# Tuning an antibody against an Mth938 domain protein

The starting design is an antibody Fv, with paired heavy-chain and light-chain variable domains, set against the Mth938 domain-containing protein of Didymodactylos carnosus. All structures here are computed, so every effect on binding is a prediction, not a measurement.

Target: MDENADVRKKSPKINSISWGHMDVDGIGKGKDFKLYPGGASEWDWNVSNTKHTPGIQLMDVEELIRHESEYIVLSKGMKNQLEISKEVREHLENVKGSSSIKEYYIKTTEEAVEIYNKLANGNKRVGALIHSTC

Starting design: VH: QVQLVQSGAEVRKPGASVKVSCKASGDTSTSYGISWVRQAPGQGLEWMGGIALRSGKTNYAQAFQGRVTITANESTSTAYMELSSLRSEDTAIYYCARRNLFFLLLDYWGAGTLVTVSS VL: DIQMTQSPSTLSASIGDRVTITCRASEGIYSILAWYQQKPGKAPKLLIYKASSLESGAPSRFSGSGSGTDFTLTISSLQPDDFATYYCQQAYRLPLTFGGGTKLEIK

Co-folded model of the target and the binder:
């Protein structure tokens, strides 16, 4: 089987974002989302025991990679209160050269949504963790 | 059930090359890598290198840089390891293992391929 | 490269014993460490990941602990099936490196 045997799944567009509210095209509405090629799901912080401090967990990011994301967008919340620990940042950097990750971004939620949508509209395999409150 | 099936045992003379294959089945995702780990008789485990199936990115341990070439065919979920300029100390069991691309752990292993280098 | 030092290299123990194997990294790797079990003539098998998380299907008598540079694998009550060689592996960055192994033998 030649190239393109894999399914070219599209990352869903984020239609709107405001405090505590996010609308993901073809998926639905919620507060926090994991988005990736082929879909999105609500990001339940209890599953990974995610808190604002120390922040995003390794398990949260690994899920994006499991869904074949090549670009990773991590939001820090609307008010920069969601942390990303030194461990997670260092590990992302360490694995970038040995994985399918092409680039990652750590931004405020508004900037993260803009970058995510730009990549998704450009048909990039982009995954994101988007937190719509603090 | 993820399974890694390796090609059969090989016998080579010093100076030759050997190419071992590893086919993954039971998981159709390409979000994993394949690593190669060898174990000489009575010795420990030595990581040689690996490849991420989707991106084709390769990484090699310094000891094998220049002698090992790892390739893959994503559509068949098959990886290959070629070791050149063989010496008697390359006699070992060569394992392939599926590498989680984020946690870098080796969660499934092939049964190993014995490569014997003798004159 | 991150050097992994494992001790002891050989350990003799009896069925029912509590066994502890240690592993030290040459630099901090947080908790990004795996343990493997290898029985004679078989491929290694993942036992513990993230220093302390037990792989699915592994017996509950196995536990892992540690962070930073110092890590421990513990078998709470040794069973006949546990006589094997154990390897730690740092999974923090490439190249992947293993400890030298601990051969656990019947006393």
């Amino acid at each position: 089987m030649d190239e393109n045997a894999d399914v070219r799944k599209k990352s869903p567009k984020i239609n709107s974002i405001s405090w505590g509210h996010m609308d993901v095209d073809g998926i639905g509405k919620g507060k926090d989302f994991k988005l990736y090629p082929g879909g999105a799901s609500e990001w339940d912080w209890n599953v990974s025991n995610t808190k604002h401090t120390p922040g995003i967990q390794l398990m949260d990011v690994e899920e994006l990679i499991r869904h074949e994301s090549e670009y990773i967008v991590l939001s820090k919340g609307m008010k920069n209160q969601l942390e990303i620990s030194k461990e997670v940042r260092e590990h992302l950097e360490n694995v970038k050269g040995s994985s399918s990750i092409k680039e990652y971004y750590i931004k405020t939620t508004e900037e993260a949504v803009e970058i995510y949508n730009k990549l998704a509209n450009g048909n990039k395999r982009v995954g994101a963790l988007i937190h719509s409150t603090c | 059930q993820v399974q890694l099936v390796q090609s059969g045992a090989e016998v080579r003379k010093p100076g030759a090359s050997v190419k071992v294959s590893c086919k993954a089945s039971g998981d159709t995702s390409t979000s994993y890598g394949i690593s190669w780990v060898r174990q000489a008789p009575g010795q420990g485990l030595e990581w040689m290198g690996g490849i991420a199936l989707r991106s084709g990115k390769t990484n090699y341990a310094q000891a094998f840089q220049g002698r090992v070439t790892i390739t893959a065919n994503e559509s068949t979920s098959t990886a290959y390891m070629e070791l050149s300029s063989l010496r008697s100390e390359d006699t070992a069991i060569y394992y392939c293992a599926r590498r989680n691309l984020f946690f870098l752990l080796l969660d499934y292993w092939g049964a190993g391929t014995l490569v014997t280098v003798s004159s | 490269d991150i050097q992994m030092t494992q001790s002891p290299s050989t350990l003799s123990a009896s069925i029912g014993d509590r066994v502890t194997i240690t592993c030290r990294a040459s630099e901090g790797i947080y908790s990004i460490l795996a343990w493997y079990q290898q029985k004679p003539g078989k491929a290694p098998k993942l036992l513990i990941y993230k220093a302390s998380s037990l792989e699915s299907g592994a017996p509950s008598r196995f536990s892992g602990s540690g962070s930073g540079t110092d890590f421990t694998l513990t078998i709470s009550s040794l069973q006949p099936d546990d006589f094997a060689t154990y390897y730690c592996q740092q999974a923090y960055r490439l190249p992947l490196t293993f400890g030298g192994g601990t051969k656990l033998e019947i006393k």

Residues are numbered sequentially along each chain, without an antibody numbering scheme.

The heavy-chain CDR-H3 loop lies across a helical target surface, with its F102 among target L58, V61, E62, I65, H91, L92 and V95. CDR-H2 meets the target loop around S99, while light-chain Y30 and Y92 hydrogen-bond to target E90. This design is the initial running best.

## Trial 1

The changes are heavy-chain F102L + light-chain K50V + light-chain Y92H. The phenylalanine fills the helical patch, the lysine grazes target M59, and the tyrosine bonds to target E90, H91 and N94.

Relative to the running best, predicted binding is about the same, so nothing carries forward. The smaller leucine loses target L92 and V95, and the valine stays peripheral. The histidine gives up the E90 bond but adds side-chain bonds to target H91 and N94, so gains and losses may cancel.

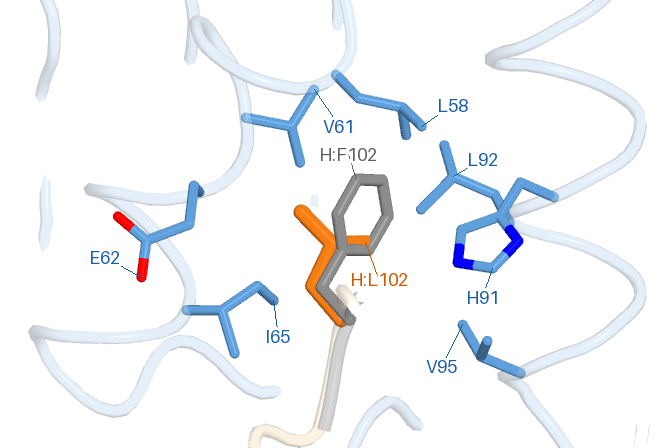
Heavy-chain F102L near target L58, V61, H91 and V95, with the old side chain gray, the new one orange and target residues blue. These views use one predicted model apiece and draw its polar contacts as dashes; only those that persist from model to model count as bonds in the text.

## Trial 2

Next come heavy-chain T30R + heavy-chain R54S + light-chain K50R. The threonine brushes target E68, the arginine sits near the like-charged target R125, and the lysine skims target M59.

Under these changes, predicted affinity holds roughly steady, and the starting design stays. Heavy-chain R30 forms a salt bridge with target E70, and light-chain R50 leans on target M59. But the new heavy-chain arginine also approaches target R125, probably just relocating the repulsion, and several contacts with target S98 and S99 disappear.

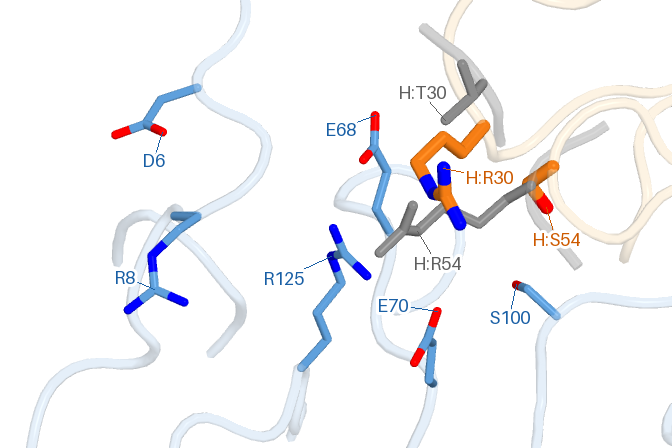
Heavy-chain R54S + T30R near target E68, E70, S100 and R125.

## Trial 3

Heavy-chain F102L + F103L replaces both CDR-H3 rings. The first occupies the helical patch, and the second rests against target L58, M59 and E62.

According to the prediction, the pair makes the binder better at holding the target, and it becomes the running best. Heavy-chain L102 keeps target L58, V61 and E62 and its backbone bond to target H91, while heavy-chain L103 keeps target M59 and E62. Both touch less than before, so contacts alone do not explain the gain. Perhaps adjacent rings crowd the loop.

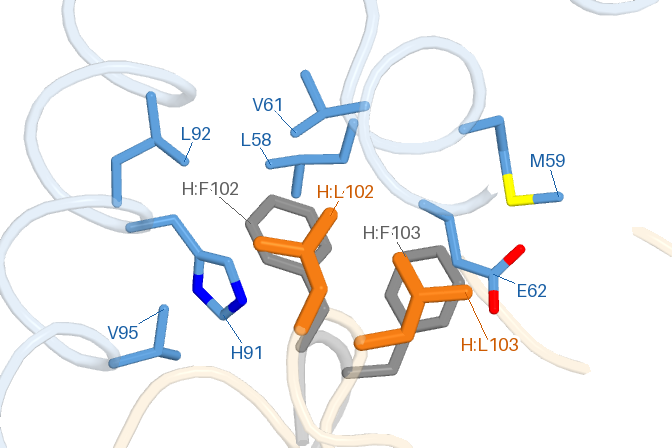
Heavy-chain F102L + F103L beside target L58, M59, V61, E62 and H91.

## Trial 4

This trial combines heavy-chain L102F + heavy-chain L104R + light-chain I32L. The first leucine meets target L58, V61 and E62, the second meets target H91 and V95, and the isoleucine also touches target H91.

Predicted affinity afterward is essentially unchanged, and the changes are set aside. The ring reaches further across the patch, the arginine bonds to target S98 and the target N94 backbone, and light-chain L32 adds target L58. Losses elsewhere, including the bond from heavy-chain N100 to target E62, may offset this.

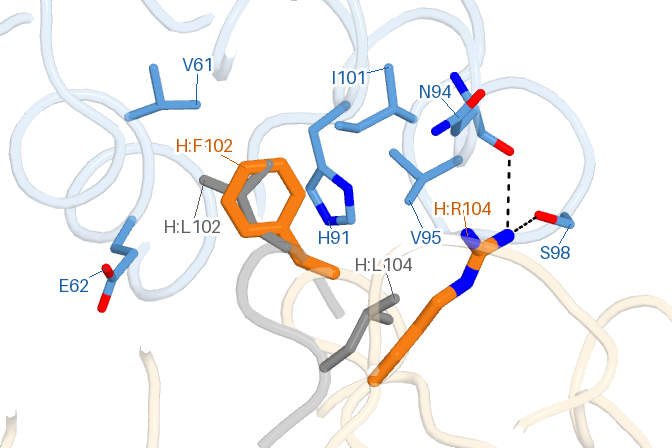
Heavy-chain L102F + L104R among target V61, H91, N94, V95 and S98.

## Trial 5

Here the changes are heavy-chain S55Y + light-chain Y30D + light-chain Y49H. The serine lies loosely beside target S99 and S100. The CDR-L1 tyrosine contacts target E87 and bonds to E90, and the framework tyrosine rests on target M59.

The model suggests that affinity ends up far lower, and the set is dropped. No reliable binding pose emerges. Placing aspartate beside those glutamates plausibly causes repulsion, though the other changes could contribute.

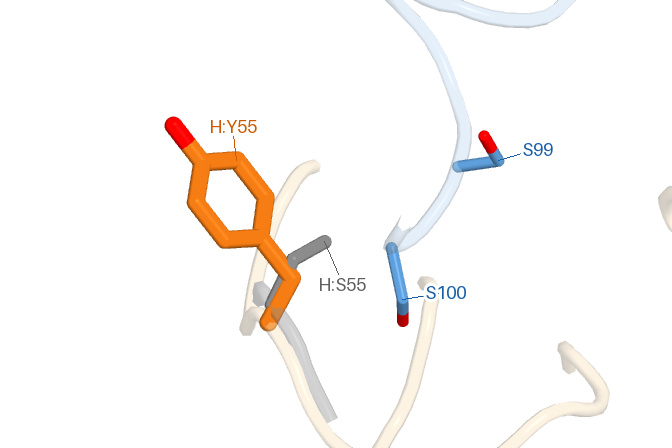
Heavy-chain S55Y near target S99 and S100, with the variant laid onto the earlier design's pose.

## Trial 6

The next variant carries heavy-chain L101S + heavy-chain L103I + light-chain Y92K. The first leucine touches target I65 and S99, the second touches target M59 and E62, and the tyrosine bonds to target E90, H91 and N94.

Its predicted binding falls far short of the running best, which stays. The model cannot place it with confidence. Losing both a hydrophobic side chain and an aromatic hydrogen-bond donor may be too costly, but the effects cannot be separated.

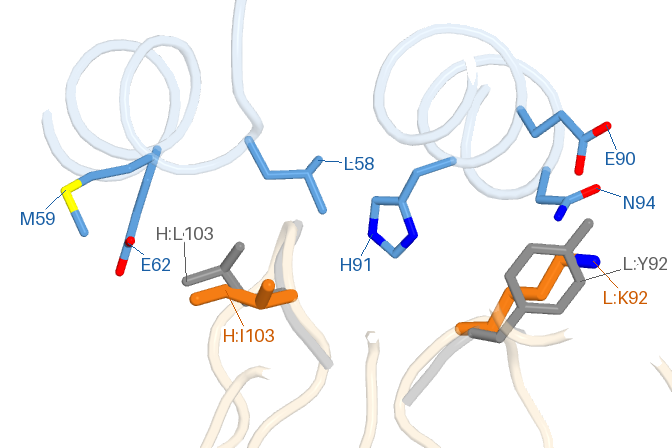
Light-chain Y92K + heavy-chain L103I with target M59, E62, E90, H91 and N94.

## Trial 7

Heavy-chain S31A + L101I + L102F alters CDR-H1 and CDR-H3. The serine touches target E68, the first leucine touches target I65 and S99, and the second covers target L58, V61 and E62.

Against the running best, predicted binding improves, and all three changes carry forward. The alanine and isoleucine keep their predecessors' partners, while the ring regains target I65, H91, L92 and V95. Fuller hydrophobic burial is a plausible reason, although the same ring brought no net gain among trial 4's changes.

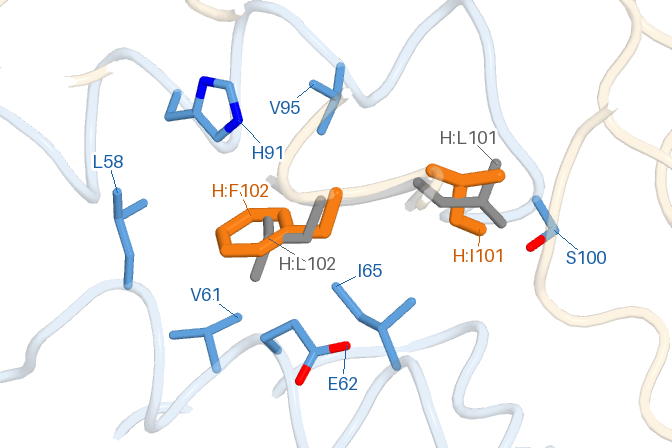
Heavy-chain L102F + L101I near target L58, V61, I65, H91 and V95.

## Trial 8

Now come heavy-chain L104R + light-chain A91G + light-chain R93K. The leucine lies against target H91 and V95, the alanine just reaches target H91, and the arginine rests on target N94.

With this set, predicted affinity drops sharply, and the running best stands. There is no dependable pose to inspect. Heavy-chain R104 was accommodated in trial 4, which suggests a problem with the light-chain changes or with the combination.

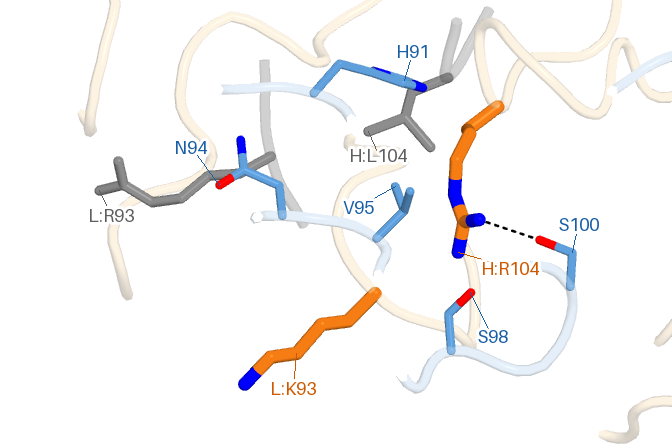
Heavy-chain L104R + light-chain R93K beside target H91, N94, V95 and S98.

## Trial 9

The changes are heavy-chain R99K + L104F, both in CDR-H3. The arginine has only a glancing contact with target S98, while the leucine meets target H91 and V95.

The prediction makes this binder much worse at holding the target, so neither change is kept. The ring finds the same partners as leucine, and the lysine finds no lasting ones. Contacts with target E68, S99 and E87 vanish elsewhere, hinting that the loops shift, although the local contacts explain little.

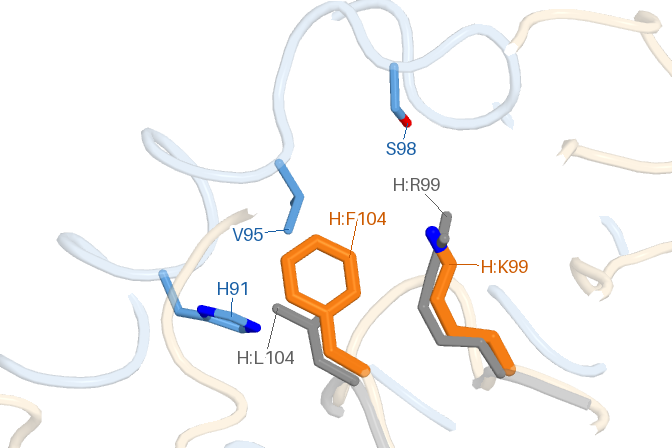
Heavy-chain L104F + R99K near target H91, V95 and S98.

## Trial 10

This variant has heavy-chain R54I + heavy-chain I101P + light-chain Y92Q. In the running best, the arginine forms salt bridges with target E68 and E70, the isoleucine touches target I65 and S99, and the tyrosine bonds to target E90, H91 and N94.

Predicted affinity is greatly reduced, and the variant is discarded. The antibody adopts a different pose, with heavy-chain I54 against target K9 and light-chain Q92 over by target S98 and S99. Removing polar anchors on both sides while constraining CDR-H3 with proline may undo the original fit.

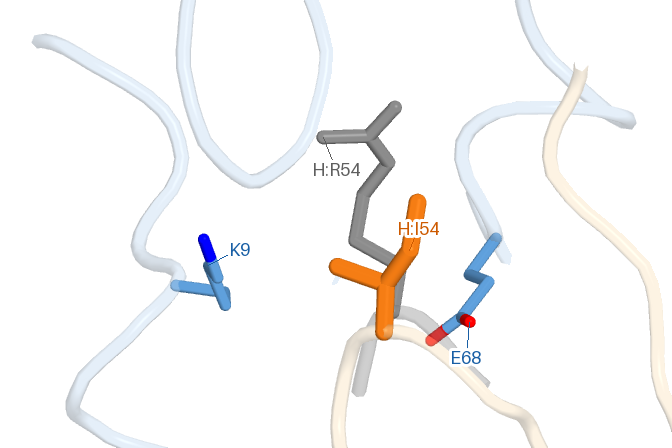
Heavy-chain R54I with target K9 and E68, the old binder laid onto the new pose.

## Trial 11

Heavy-chain S29G + Y32N changes only CDR-H1. The serine hydrogen-bonds to target E68, and the tyrosine brushes target R66.

The model puts affinity far lower than before, so the running best remains. No trustworthy pose is found. Such modest contacts hardly account for that, and the flexible glycine or missing ring may instead disturb the loop's shape.

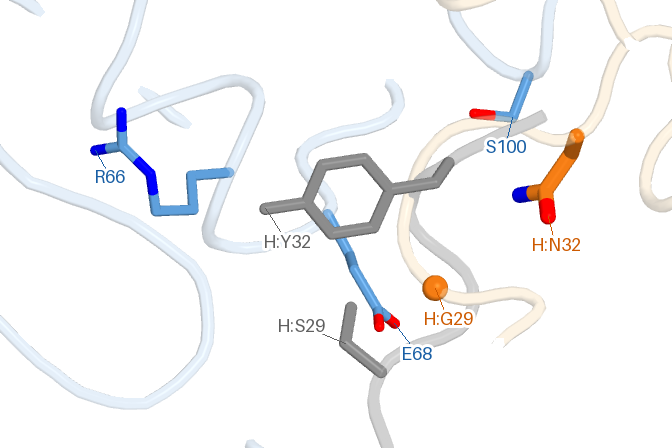
Heavy-chain S29G + Y32N near target R66, E68 and S100.

## Trial 12

The pair here is heavy-chain L103F + light-chain Y92V. The leucine contacts target M59 and E62, and the tyrosine bonds to target E90, H91 and N94.

In predicted binding, this variant underperforms the running best by a wide margin and is dropped. Its placement on the target is uncertain. The starting design docked with heavy-chain F103, so suspicion falls more on the valine, whose side chain cannot bond to target E90.

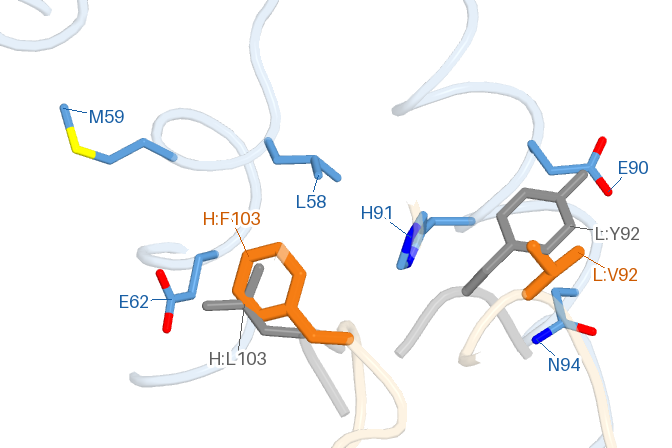
Heavy-chain L103F + light-chain Y92V with target M59, E62, E90, H91 and N94.

## Trial 13

This trial joins heavy-chain L104R + light-chain I32L + light-chain A91G. The leucine touches target H91 and V95, the isoleucine touches target L58, E87 and H91, and the alanine grazes target H91.

Predicted binding improves over the running best, and all three changes are adopted. The arginine keeps target V95 while bonding to target S98 and the N94 backbone, suiting a spot where hydrophobic surface meets polar groups. Light-chain L32 holds target L58 and H91, the glycine remains marginal, and light-chain S31 gains a backbone bond to target E87.

Trial 8 shared the arginine and glycine, so either light-chain R93K hurt there or light-chain I32L is needed here.

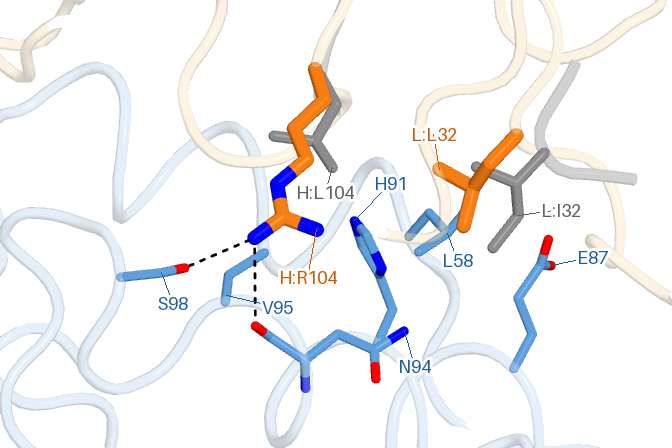
Heavy-chain L104R + light-chain I32L among target L58, H91, N94, V95 and S98.

## Trial 14

Next are heavy-chain S55N + light-chain Y49R + light-chain Y92K. The serine touches target S100, the framework tyrosine covers target M59, and the CDR-L3 tyrosine bonds to target E90 and N94.

Under these changes, predicted affinity goes down steeply, and none is retained. The new side chains make faint contacts at most, and heavy-chain L103 loses target L58 and M59. The lysine forms no salt bridge with target E90, suggesting that opposite charge cannot replace a well-placed ring.

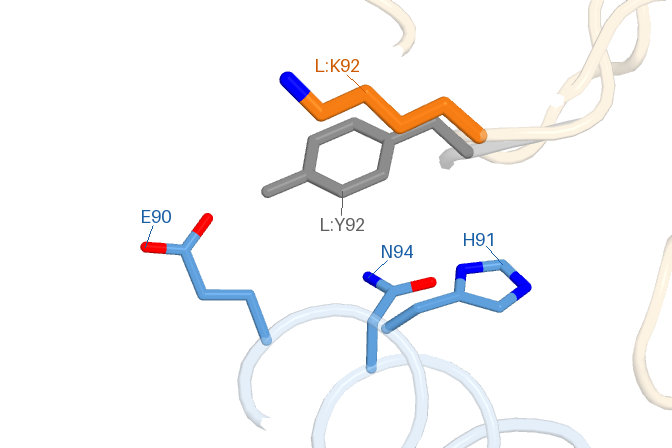
Light-chain Y92K near target E90, H91 and N94.

## Trial 15

The changes are heavy-chain T30S + heavy-chain L103V + light-chain Y92W. The threonine skims target E68, the leucine spans target L58, M59 and E62, and the tyrosine bonds to target E90 and N94.

According to the prediction, the binder becomes worse at holding the target, and the running best stays. The serine gains a backbone bond to target S100, but the shorter valine reaches only target E62. Tryptophan lies against target E87, E90 and H91 without the E90 bond, and heavy-chain N100 loses its bond to target E62. These losses probably outweigh the gains.

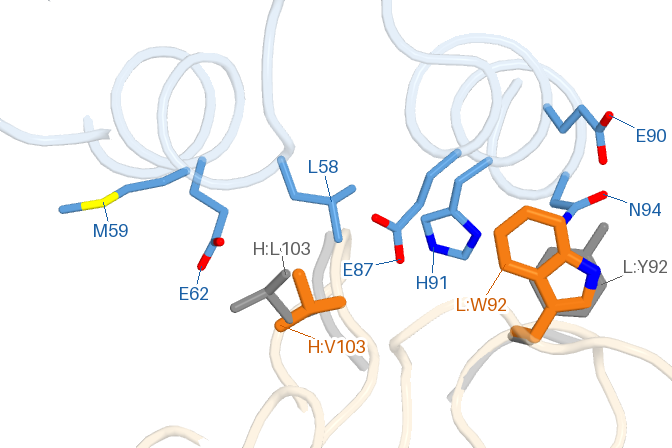
Light-chain Y92W + heavy-chain L103V with target L58, M59, E62, E90 and H91.

## Trial 16

This set is heavy-chain N100P + heavy-chain R104L + light-chain L32I. The asparagine bonds to target E62, the arginine bonds to target N94 and S98, and the leucine touches target L58 and H91.

Predicted affinity is much reduced, and the changes are dropped. Proline loses the E62 bond, heavy-chain L104 offers only nonpolar contact with target H91 and V95, and light-chain I32 keeps the same partners. The latter two residues worked in earlier designs, so proline is a reasonable suspect, though it is not tested alone.

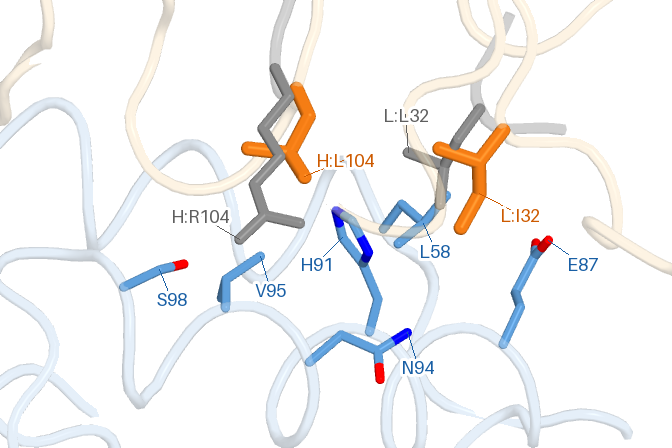
Heavy-chain R104L + light-chain L32I among target L58, H91, N94, V95 and S98.

## What this target wants

The best design comes from trial 13. It carries heavy-chain S31A + L101I + F103L + L104R and light-chain I32L + A91G, with a confidently modeled interface and far better predicted binding than the start.

Final design: VH: QVQLVQSGAEVRKPGASVKVSCKASGDTSTAYGISWVRQAPGQGLEWMGGIALRSGKTNYAQAFQGRVTITANESTSTAYMELSSLRSEDTAIYYCARRNIFLRLLDYWGAGTLVTVSS VL: DIQMTQSPSTLSASIGDRVTITCRASEGIYSLLAWYQQKPGKAPKLLIYKASSLESGAPSRFSGSGSGTDFTLTISSLQPDDFATYYCQQGYRLPLTFGGGTKLEIK

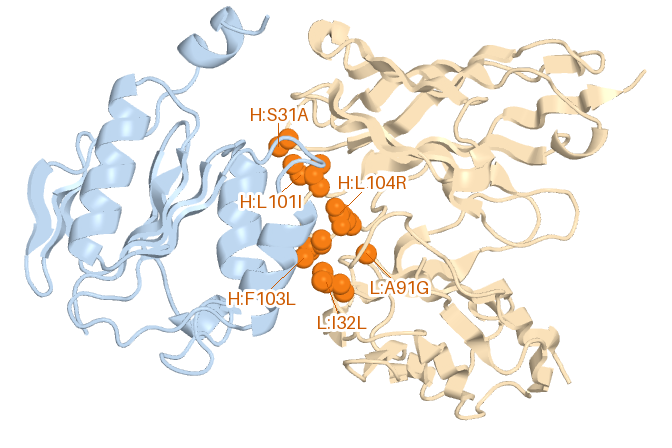
The final complex, with the target pale blue, the binder pale orange and side chains that differ from the start as orange spheres.

Because changes always came in groups, single-position preferences are inferences. The predictions favor a hydrophobic CDR-H3 center. Heavy-chain F102 covers the patch around target L58, V61, I65, L92 and V95, although leucine is tolerated there. Beside it, heavy-chain I101 meets target I65 and heavy-chain L103 reaches target M59, which light-chain Y49 also covers. Light-chain L32 adds nonpolar contact with target L58 and H91.

Around that center, they favor hydrogen-bond donors: heavy-chain N100 for target E62, heavy-chain R104 for target N94 and S98, light-chain S31 for target E87, and light-chain Y92 for target E90. Heavy-chain R54 pairs with target E68, though nearby target R125 may limit the value of positive charge there.

The predictions disfavor combinations that put proline in CDR-H3, acid near target E87 and E90, or a nonaromatic residue at light-chain position 92. They also counsel against stripping the supporting CDR-H1 side chains, heavy-chain S29 and Y32, however little those seem to touch.